The target is the DNA-directed RNA polymerase subunit beta from Nocardia.

Target sequence: MTTFVDSTLEDRCLRYRREFQLPAVIDPTSRHILLYVGARCGAVTMPTELGEQVRQRLRLAGIAGPVVAHPRARRWTFLTGPTQPDSISVTAAAELFRLYTTVACGGSQIVLPSPEDERTGYRTWVQSPQTTADRPPQSFVVDAARDAGASRTPGR

Starting minibinder sequence: SKEEKKFIKIIQLIGQAHDDGKINTKEAIKYHKKLVKEIDKAGLKEFSKEVKGVIKFLEKQLQ

Predicted structure:
Amino acid sequence: MTTFVDSTLEDRCLRYRREFQLPAVIDPTSRHILLYVGARCGAVTMPTELGEQVRQRLRLAGIAGPVVAHPRARRWTFLTGPTQPDSISVTAAAELFRLYTTVACGGSQIVLPSPEDERTGYRTWVQSPQTTADRPPQSFVVDAARDAGASRTPGR
Amino acid sequence: SKEEKKFIKIIQLIGQAHDDGKINTKEAIKYHKKLVKEIDKAGLKEFSKEVKGVIKFLEKQLQ
């Protein structure tokens, strides 16, 4: 667990940008740190219980990447490599929808934990960013979610 | 279908607003229920069933 103690909103956003190459900016109206989804970073959001299974599957494959918790919605967001919307088949998209799983569109925004969010538990890291290269390919997260959602698929 | 893709985009926006804390769970339910009416008008019976499943998931959070 990585702790980002005693930093300002501005210092936190700068750290996300400098140390982890996350395309983050501060929205002055909401005071949220917004991650821009697109060519540099993708996002896959799913229910917490499914997210736990996906994270375990990825870790067994030697993959760990940043995961944000949204406690109020009881969902987790996995940060991934670039968004590839045309790479998901109609069948895969339907499966993800049934799992209440969203692959973020390019141009959308994900709110990242601020220091205030962490103090209140409003928004937290399940797995904090560790390196600039720790984001898994989006397809790996999508495939793990589909596999975990099937649950009854033996020998996989 | 093109119409299903349009509804899916709206659902994703509702979910994102909920994740971000911009709307609460009651509001998220309200918006999904409103969308179910539009999906039913479009004759998308299976899609309507799936969105009703999301509504049940959200209603469970209020318990």

All structures and binding outcomes described here are computational predictions, not measurements.

## Variant 1: V54M

V54M, in the binder's third helix, is predicted to be severely damaging relative to the starting design. V54 rests against target Y100, whereas the methionine variant cannot be placed reliably on the target. The site may suit a compact, branched side chain better than a long, flexible one.

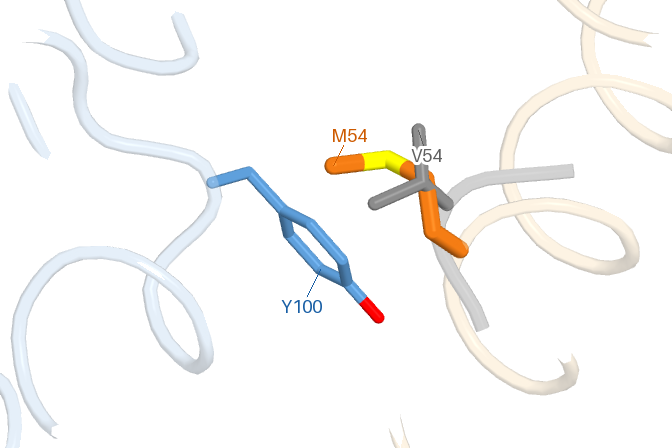
V54M beside target Y100, with the old side chain in gray, the new one in orange and the target in blue. Throughout, dashed lines are the polar contacts of just the one model drawn; the text goes by what most predictions agree on, which may be fewer bonds.

## Variant 2: F47M

In the same helix, F47M is also predicted to be severely damaging. F47 lies against target F97, and without its ring no dependable binding mode emerges. Methionine is still hydrophobic, so aromatic shape probably matters here.

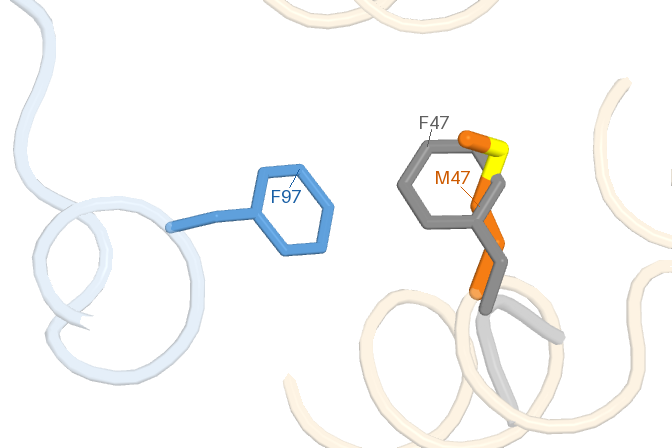
F47M near target F97, with the variant superimposed on the earlier design's pose.

## Variant 3: I11L

The first-helix mutation I11L is predicted to be damaging. Both isomers contact target F97, but the surrounding interface changes. Binder D20 and Q61 lose hydrogen bonds to target R123 and A73, and gains such as binder E4 meeting target V90 apparently do not compensate. Moving the side chain's branch point may shift how the helix sits.

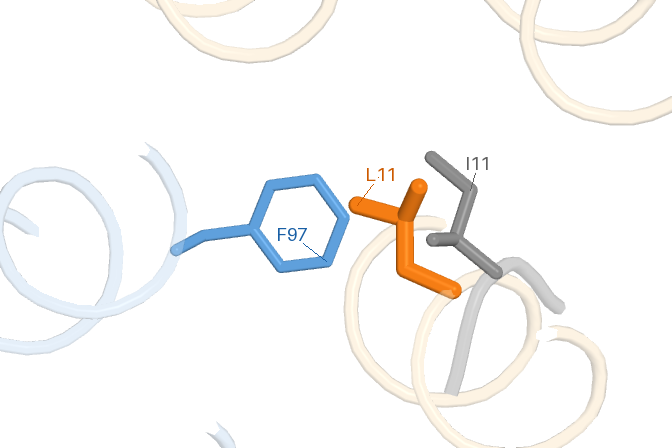
I11L beside target F97.

## Variant 4: G21W

G21W, in the loop after the first helix, is predicted to be damaging. G21 only grazes target Y122, and with tryptophan the binder's placement becomes uncertain. The turn may need glycine's backbone freedom or lack room for an indole ring.

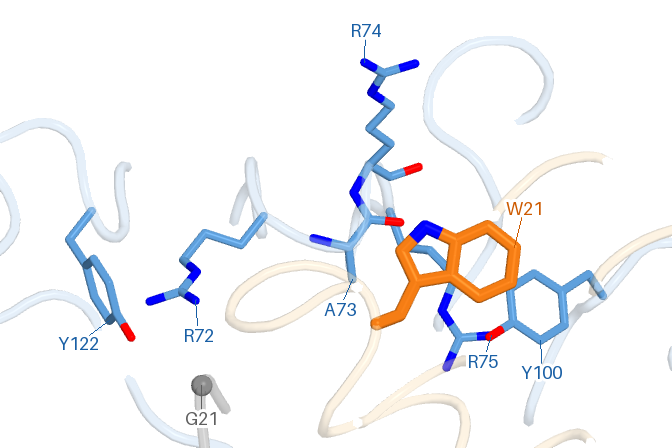
G21W superimposed on the earlier design's pose, with target R72, A73, R74, R75, Y100 and Y122.

## Variant 5: Q12Y

The prediction for Q12Y, in the first helix, is damaging as well. Q12 sits against target T102, while the tyrosine variant has no reliable bound arrangement. A rigid ring may fit this surface less readily than a flexible amide side chain.

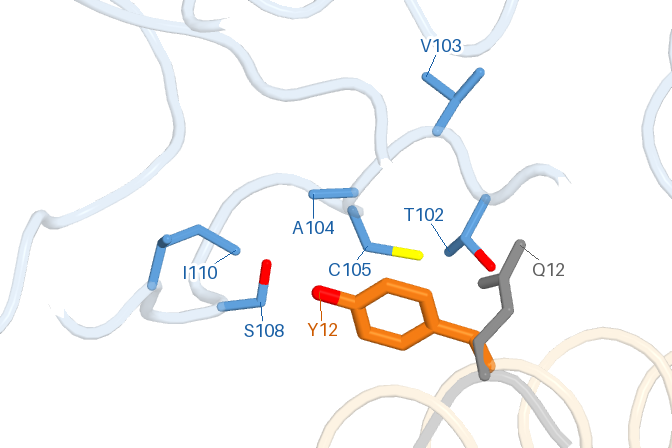
Q12Y overlaid on the earlier design's pose, near target T102, V103, A104 and C105.

## Variant 6: K22Y

The loop mutation K22Y is predicted to be advantageous, and the variant replaces the starting design as the running best. K22 has no stable partner, whereas Y22 both lies against target H32 and hydrogen-bonds to it. Binder T25 also gains a hydrogen bond to the backbone of target R72. With a ring and a hydroxyl, tyrosine plausibly suits a histidine that is itself aromatic and polar.

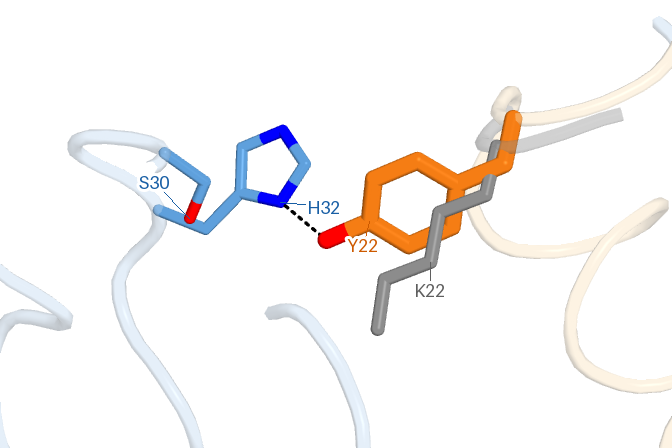
K22Y with target S30 and H32.

## Variant 7: F57W

Added to the K22Y design, F57W in the third helix is predicted to be damaging. F57 contacts target P47 and Y100, and tryptophan keeps both while also reaching R74. These contacts do not explain the decline.

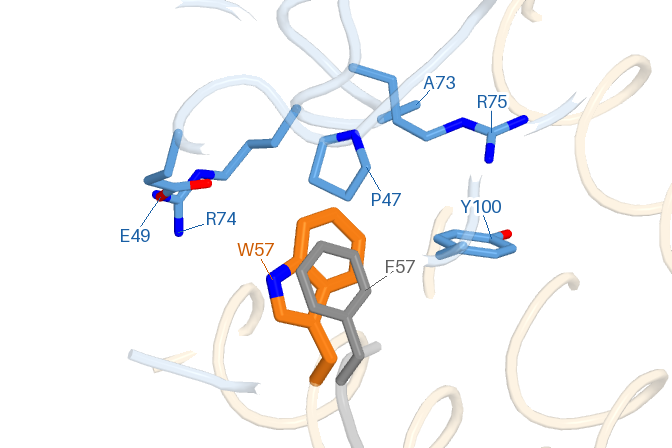
F57W among target P47, E49, A73, R74, R75 and Y100.

## Variant 8: D19E+K60R

D19E+K60R, spanning the first and third helices, is predicted to be severely damaging. In the running best, D19 forms a salt bridge with target R75 and engages H70 through packing and a backbone hydrogen bond, while K60 has no steady partner. The variant yields no trustworthy complex. Lengthening the well-connected aspartate is the likelier cause, although neither mutation is tested alone.

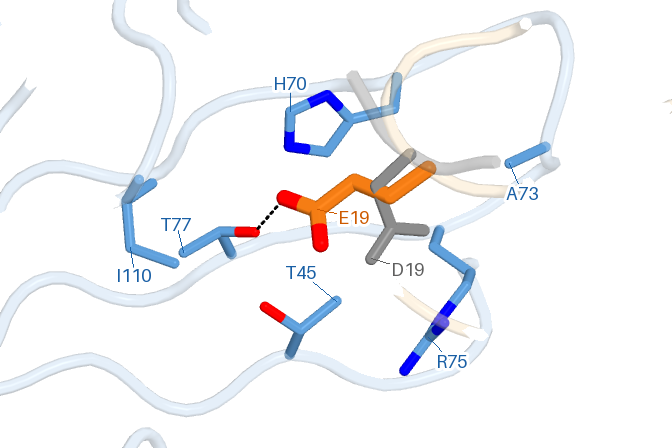
D19E with target T45, H70, A73, R75, T77 and I110.

## Variant 9: Q12M

Q12M is predicted to be damaging. Methionine preserves the contact with target T102 and adds C105, and binder E50 gains a salt bridge to target R98. However, binder Q16 loses its hydrogen bond to the target Q109 backbone, and binder G21 loses those to target R72 and Y122. The extra hydrophobic contact may come at the expense of polar interactions.

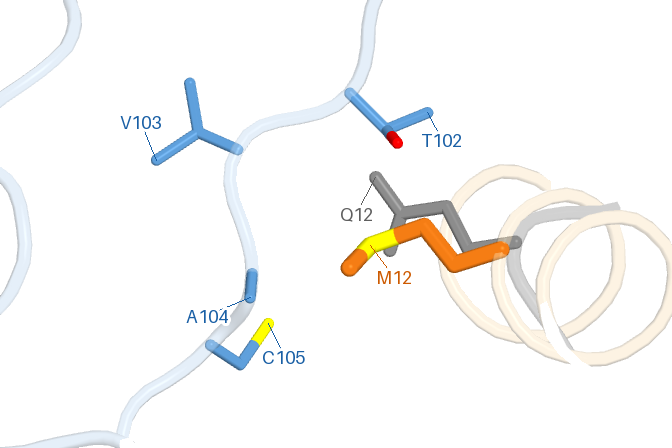
Q12M beside target T102, V103, A104 and C105.

## Variant 10: D20E

At the end of the first helix, D20E is predicted to be damaging. Like aspartate, glutamate touches target V111 and makes a backbone hydrogen bond with R123. The cost may lie elsewhere: binder Y22 and Q61 lose hydrogen bonds to target H32 and A73, even as binder E50 pairs with target R98.

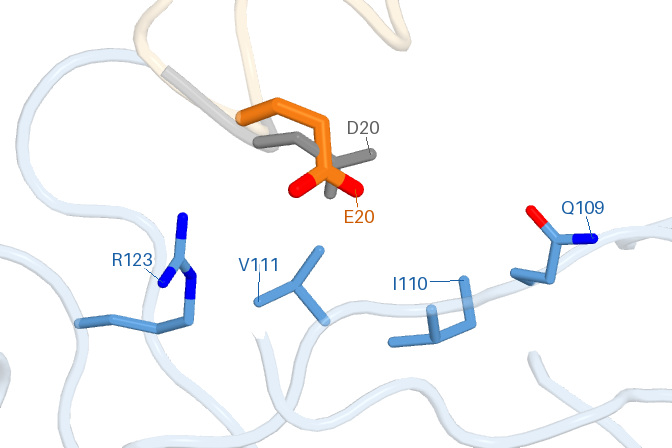
D20E with target Q109, I110, V111 and R123.

## Variant 11: H18E+G21W

H18E+G21W is predicted to be severely damaging. In the running best, first-helix H18 contacts target A73, and the G21 backbone hydrogen-bonds to target R72 and Y122. The variant has no well-defined position on the target. G21W is already unfavorable in the starting design, so the share due to the new charge at position 18 is unclear.

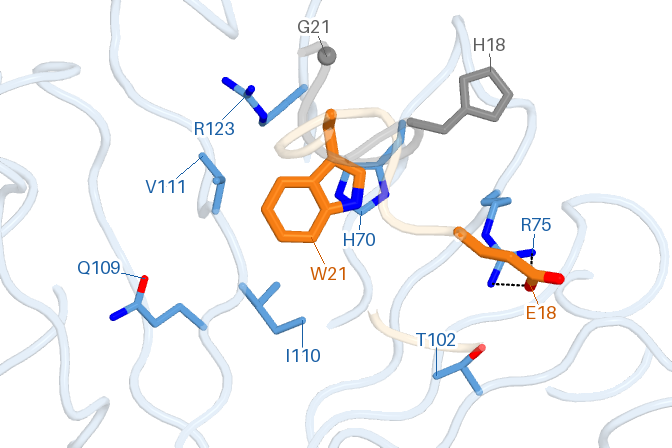
H18E+G21W with target residues including H70, R75, V111 and R123.

## Variant 12: H18F

On its own, H18F is predicted to be damaging. Phenylalanine retains target A73 and adds packing and a backbone hydrogen bond with R72, while binder K9, Q12 and Q16 also gain contacts. Binder G21 and T25, however, lose their hydrogen bonds to the target, suggesting that the larger ring disturbs the neighboring loop.

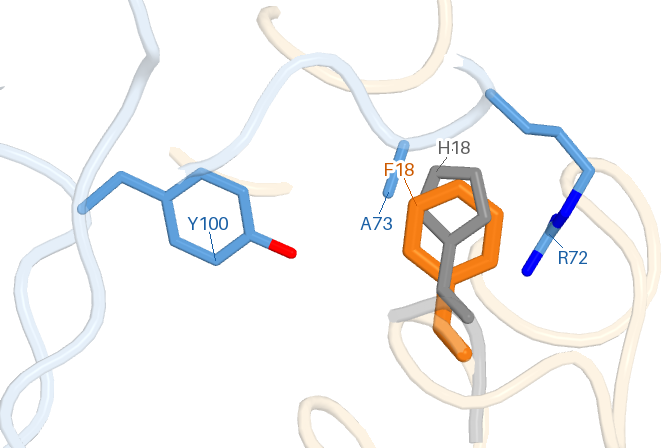
H18F near target R72, A73 and Y100.

## Variant 13: D20S+L58M

Together, D20S+L58M are predicted to be severely damaging. D20 engages target V111 and R123, and third-helix L58 only brushes target Y100, but the variant has no credible docking. Removing a negative charge near an arginine could be responsible, as could placing methionine near Y100; the effects cannot be separated.

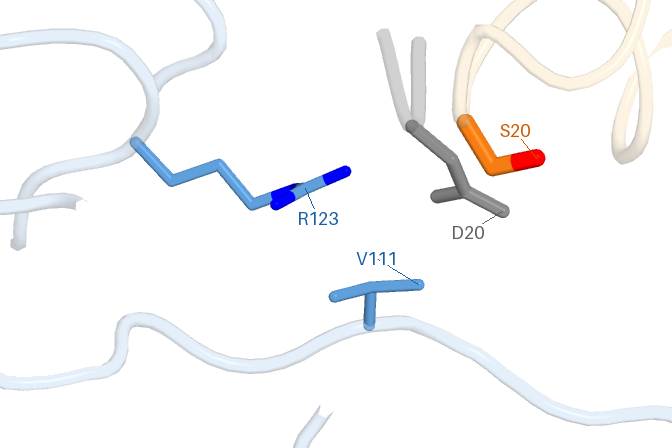
D20S with target V111 and R123.

## Variant 14: E50A

E50A, in the third helix, is predicted to be strongly advantageous and joins K22Y in the running best. Alanine keeps glutamate's contacts with target F97 and R98. The starting design's salt bridge to R98 is already absent in the K22Y design, so the charge may contribute little.

Binder E4 now reaches target V90, and binder I8 meets V90 and A93, although binder Q12 leaves target T102 and binder G21 loses its hydrogen bonds. A small, helix-favoring residue plausibly lets the binder settle against this hydrophobic target helix.

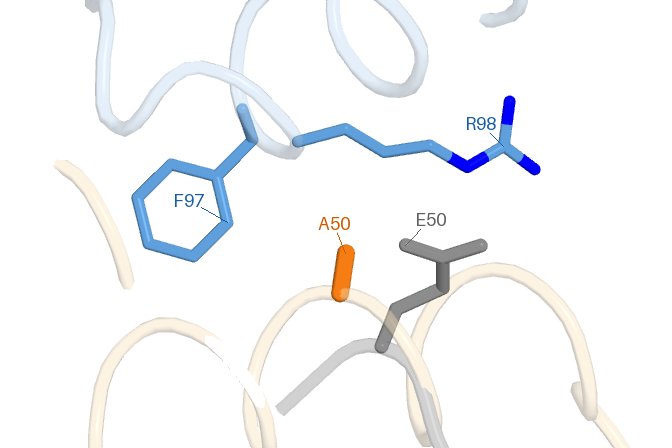
E50A beside target F97 and R98.

## Variant 15: D20E+Q61E

D20E+Q61E is predicted to be tolerated, with no clear change, and is not carried forward. E20 keeps target V111 but switches its backbone hydrogen bond from R123 to Y122. In the third helix, E61 trades a hydrogen bond to target A73 for a salt bridge with R74, close to the like charge of target E49. Elsewhere, binder Y22 disengages from target H32, while binder H18 gains a hydrogen bond to target Y100. Gains and losses appear to cancel.

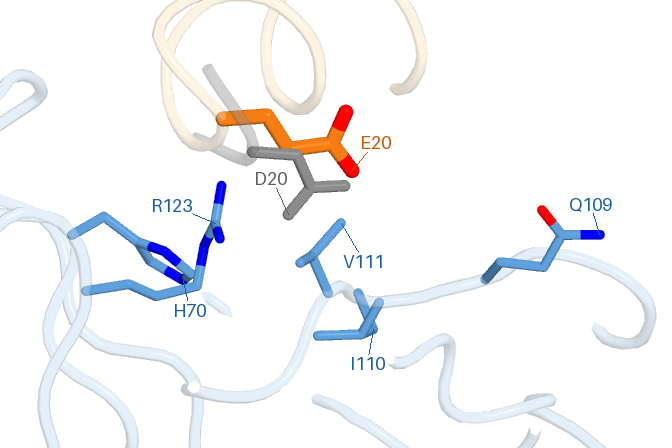
D20E among target H70, Q109, I110, V111 and R123.

## Variant 16: H18F+F57Y

H18F+F57Y is predicted to be advantageous, and both mutations enter the running best. F18 again adds packing and a backbone hydrogen bond with target R72, while Y57 keeps target Y100 but leaves P47. Binder K9, Q16 and H32 gain contacts with target C105, S108 and F97, respectively.

H18F alone is unfavorable before E50A, but it may cost less now that the G21 hydrogen bonds are already gone. Alternatively, Y57 may supply the benefit; no variant isolates it.

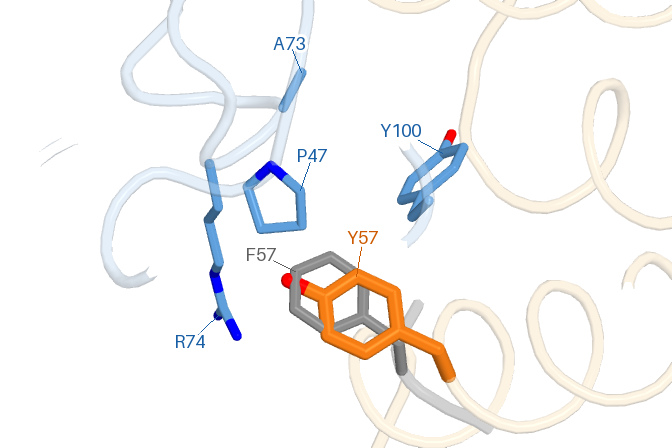
F57Y with target P47, A73, R74 and Y100.

## Variant 17: Y57W

Y57W is predicted to be tolerated but essentially neutral, so the running best keeps tyrosine. Tryptophan retains target Y100 and adds P47, R74 and R75, while binder L13 and Q16 gain contacts around target C105. As with F57W, a broader footprint brings no predicted benefit, and the contacts do not show why.

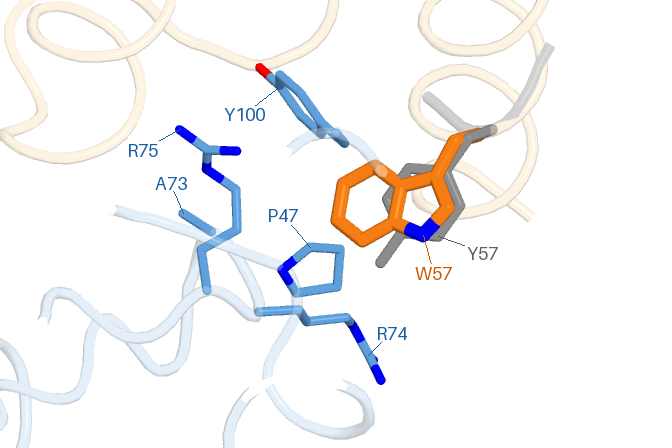
Y57W among target P47, A73, R74, R75 and Y100.

## What the predictions favor

The best design overall carries H18F+K22Y+E50A+F57Y. It is predicted to be far better than the start, and its interface is modelled with confidence.

Final sequence: SKEEKKFIKIIQLIGQAFDDGYINTKEAIKYHKKLVKEIDKAGLKEFSKAVKGVIKYLEKQLQ

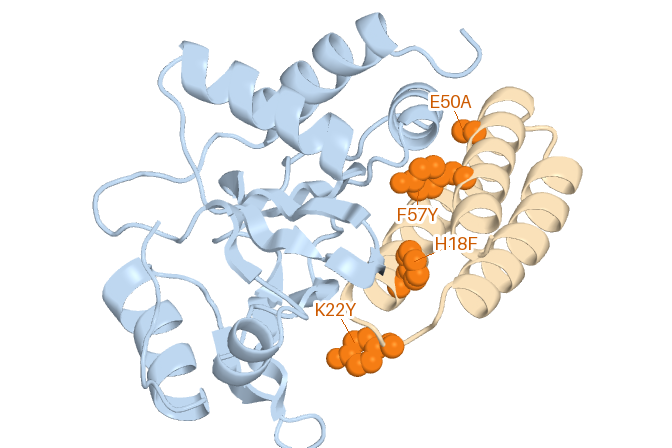
The final complex, with the target in pale blue, the binder in pale orange and the side chains that differ from the start as orange spheres.

The predictions favor a closely fitted hydrophobic face against the target surface from V90 to Y100. Binder I11, H32, A50, V51 and V54 surround target F97; binder I8 and F47 cover target V90, A93 and A94; and binder V54, Y57 and L58 meet target Y100. Among the residues tried, the preferences are β-branched side chains at binder positions 11 and 54, a ring at 47 and, above all, a small residue at 50. Phenylalanine or tyrosine suffices at 57.

Beside this face, they favor precisely placed polar groups: binder D19 with target H70 and R75, binder D20 with target V111 and R123, glutamine at 12, and binder Y22 with target H32. Binder F18 is favored only in the design that also has A50 and Y57.

The changes to avoid are methionine at 12, 47 or 54, leucine at 11, bulky rings at 12 or 21, and probably replacement of either aspartate. On this target, additional contacts do not by themselves improve predicted binding, and the largest computed gain comes from shortening a side chain.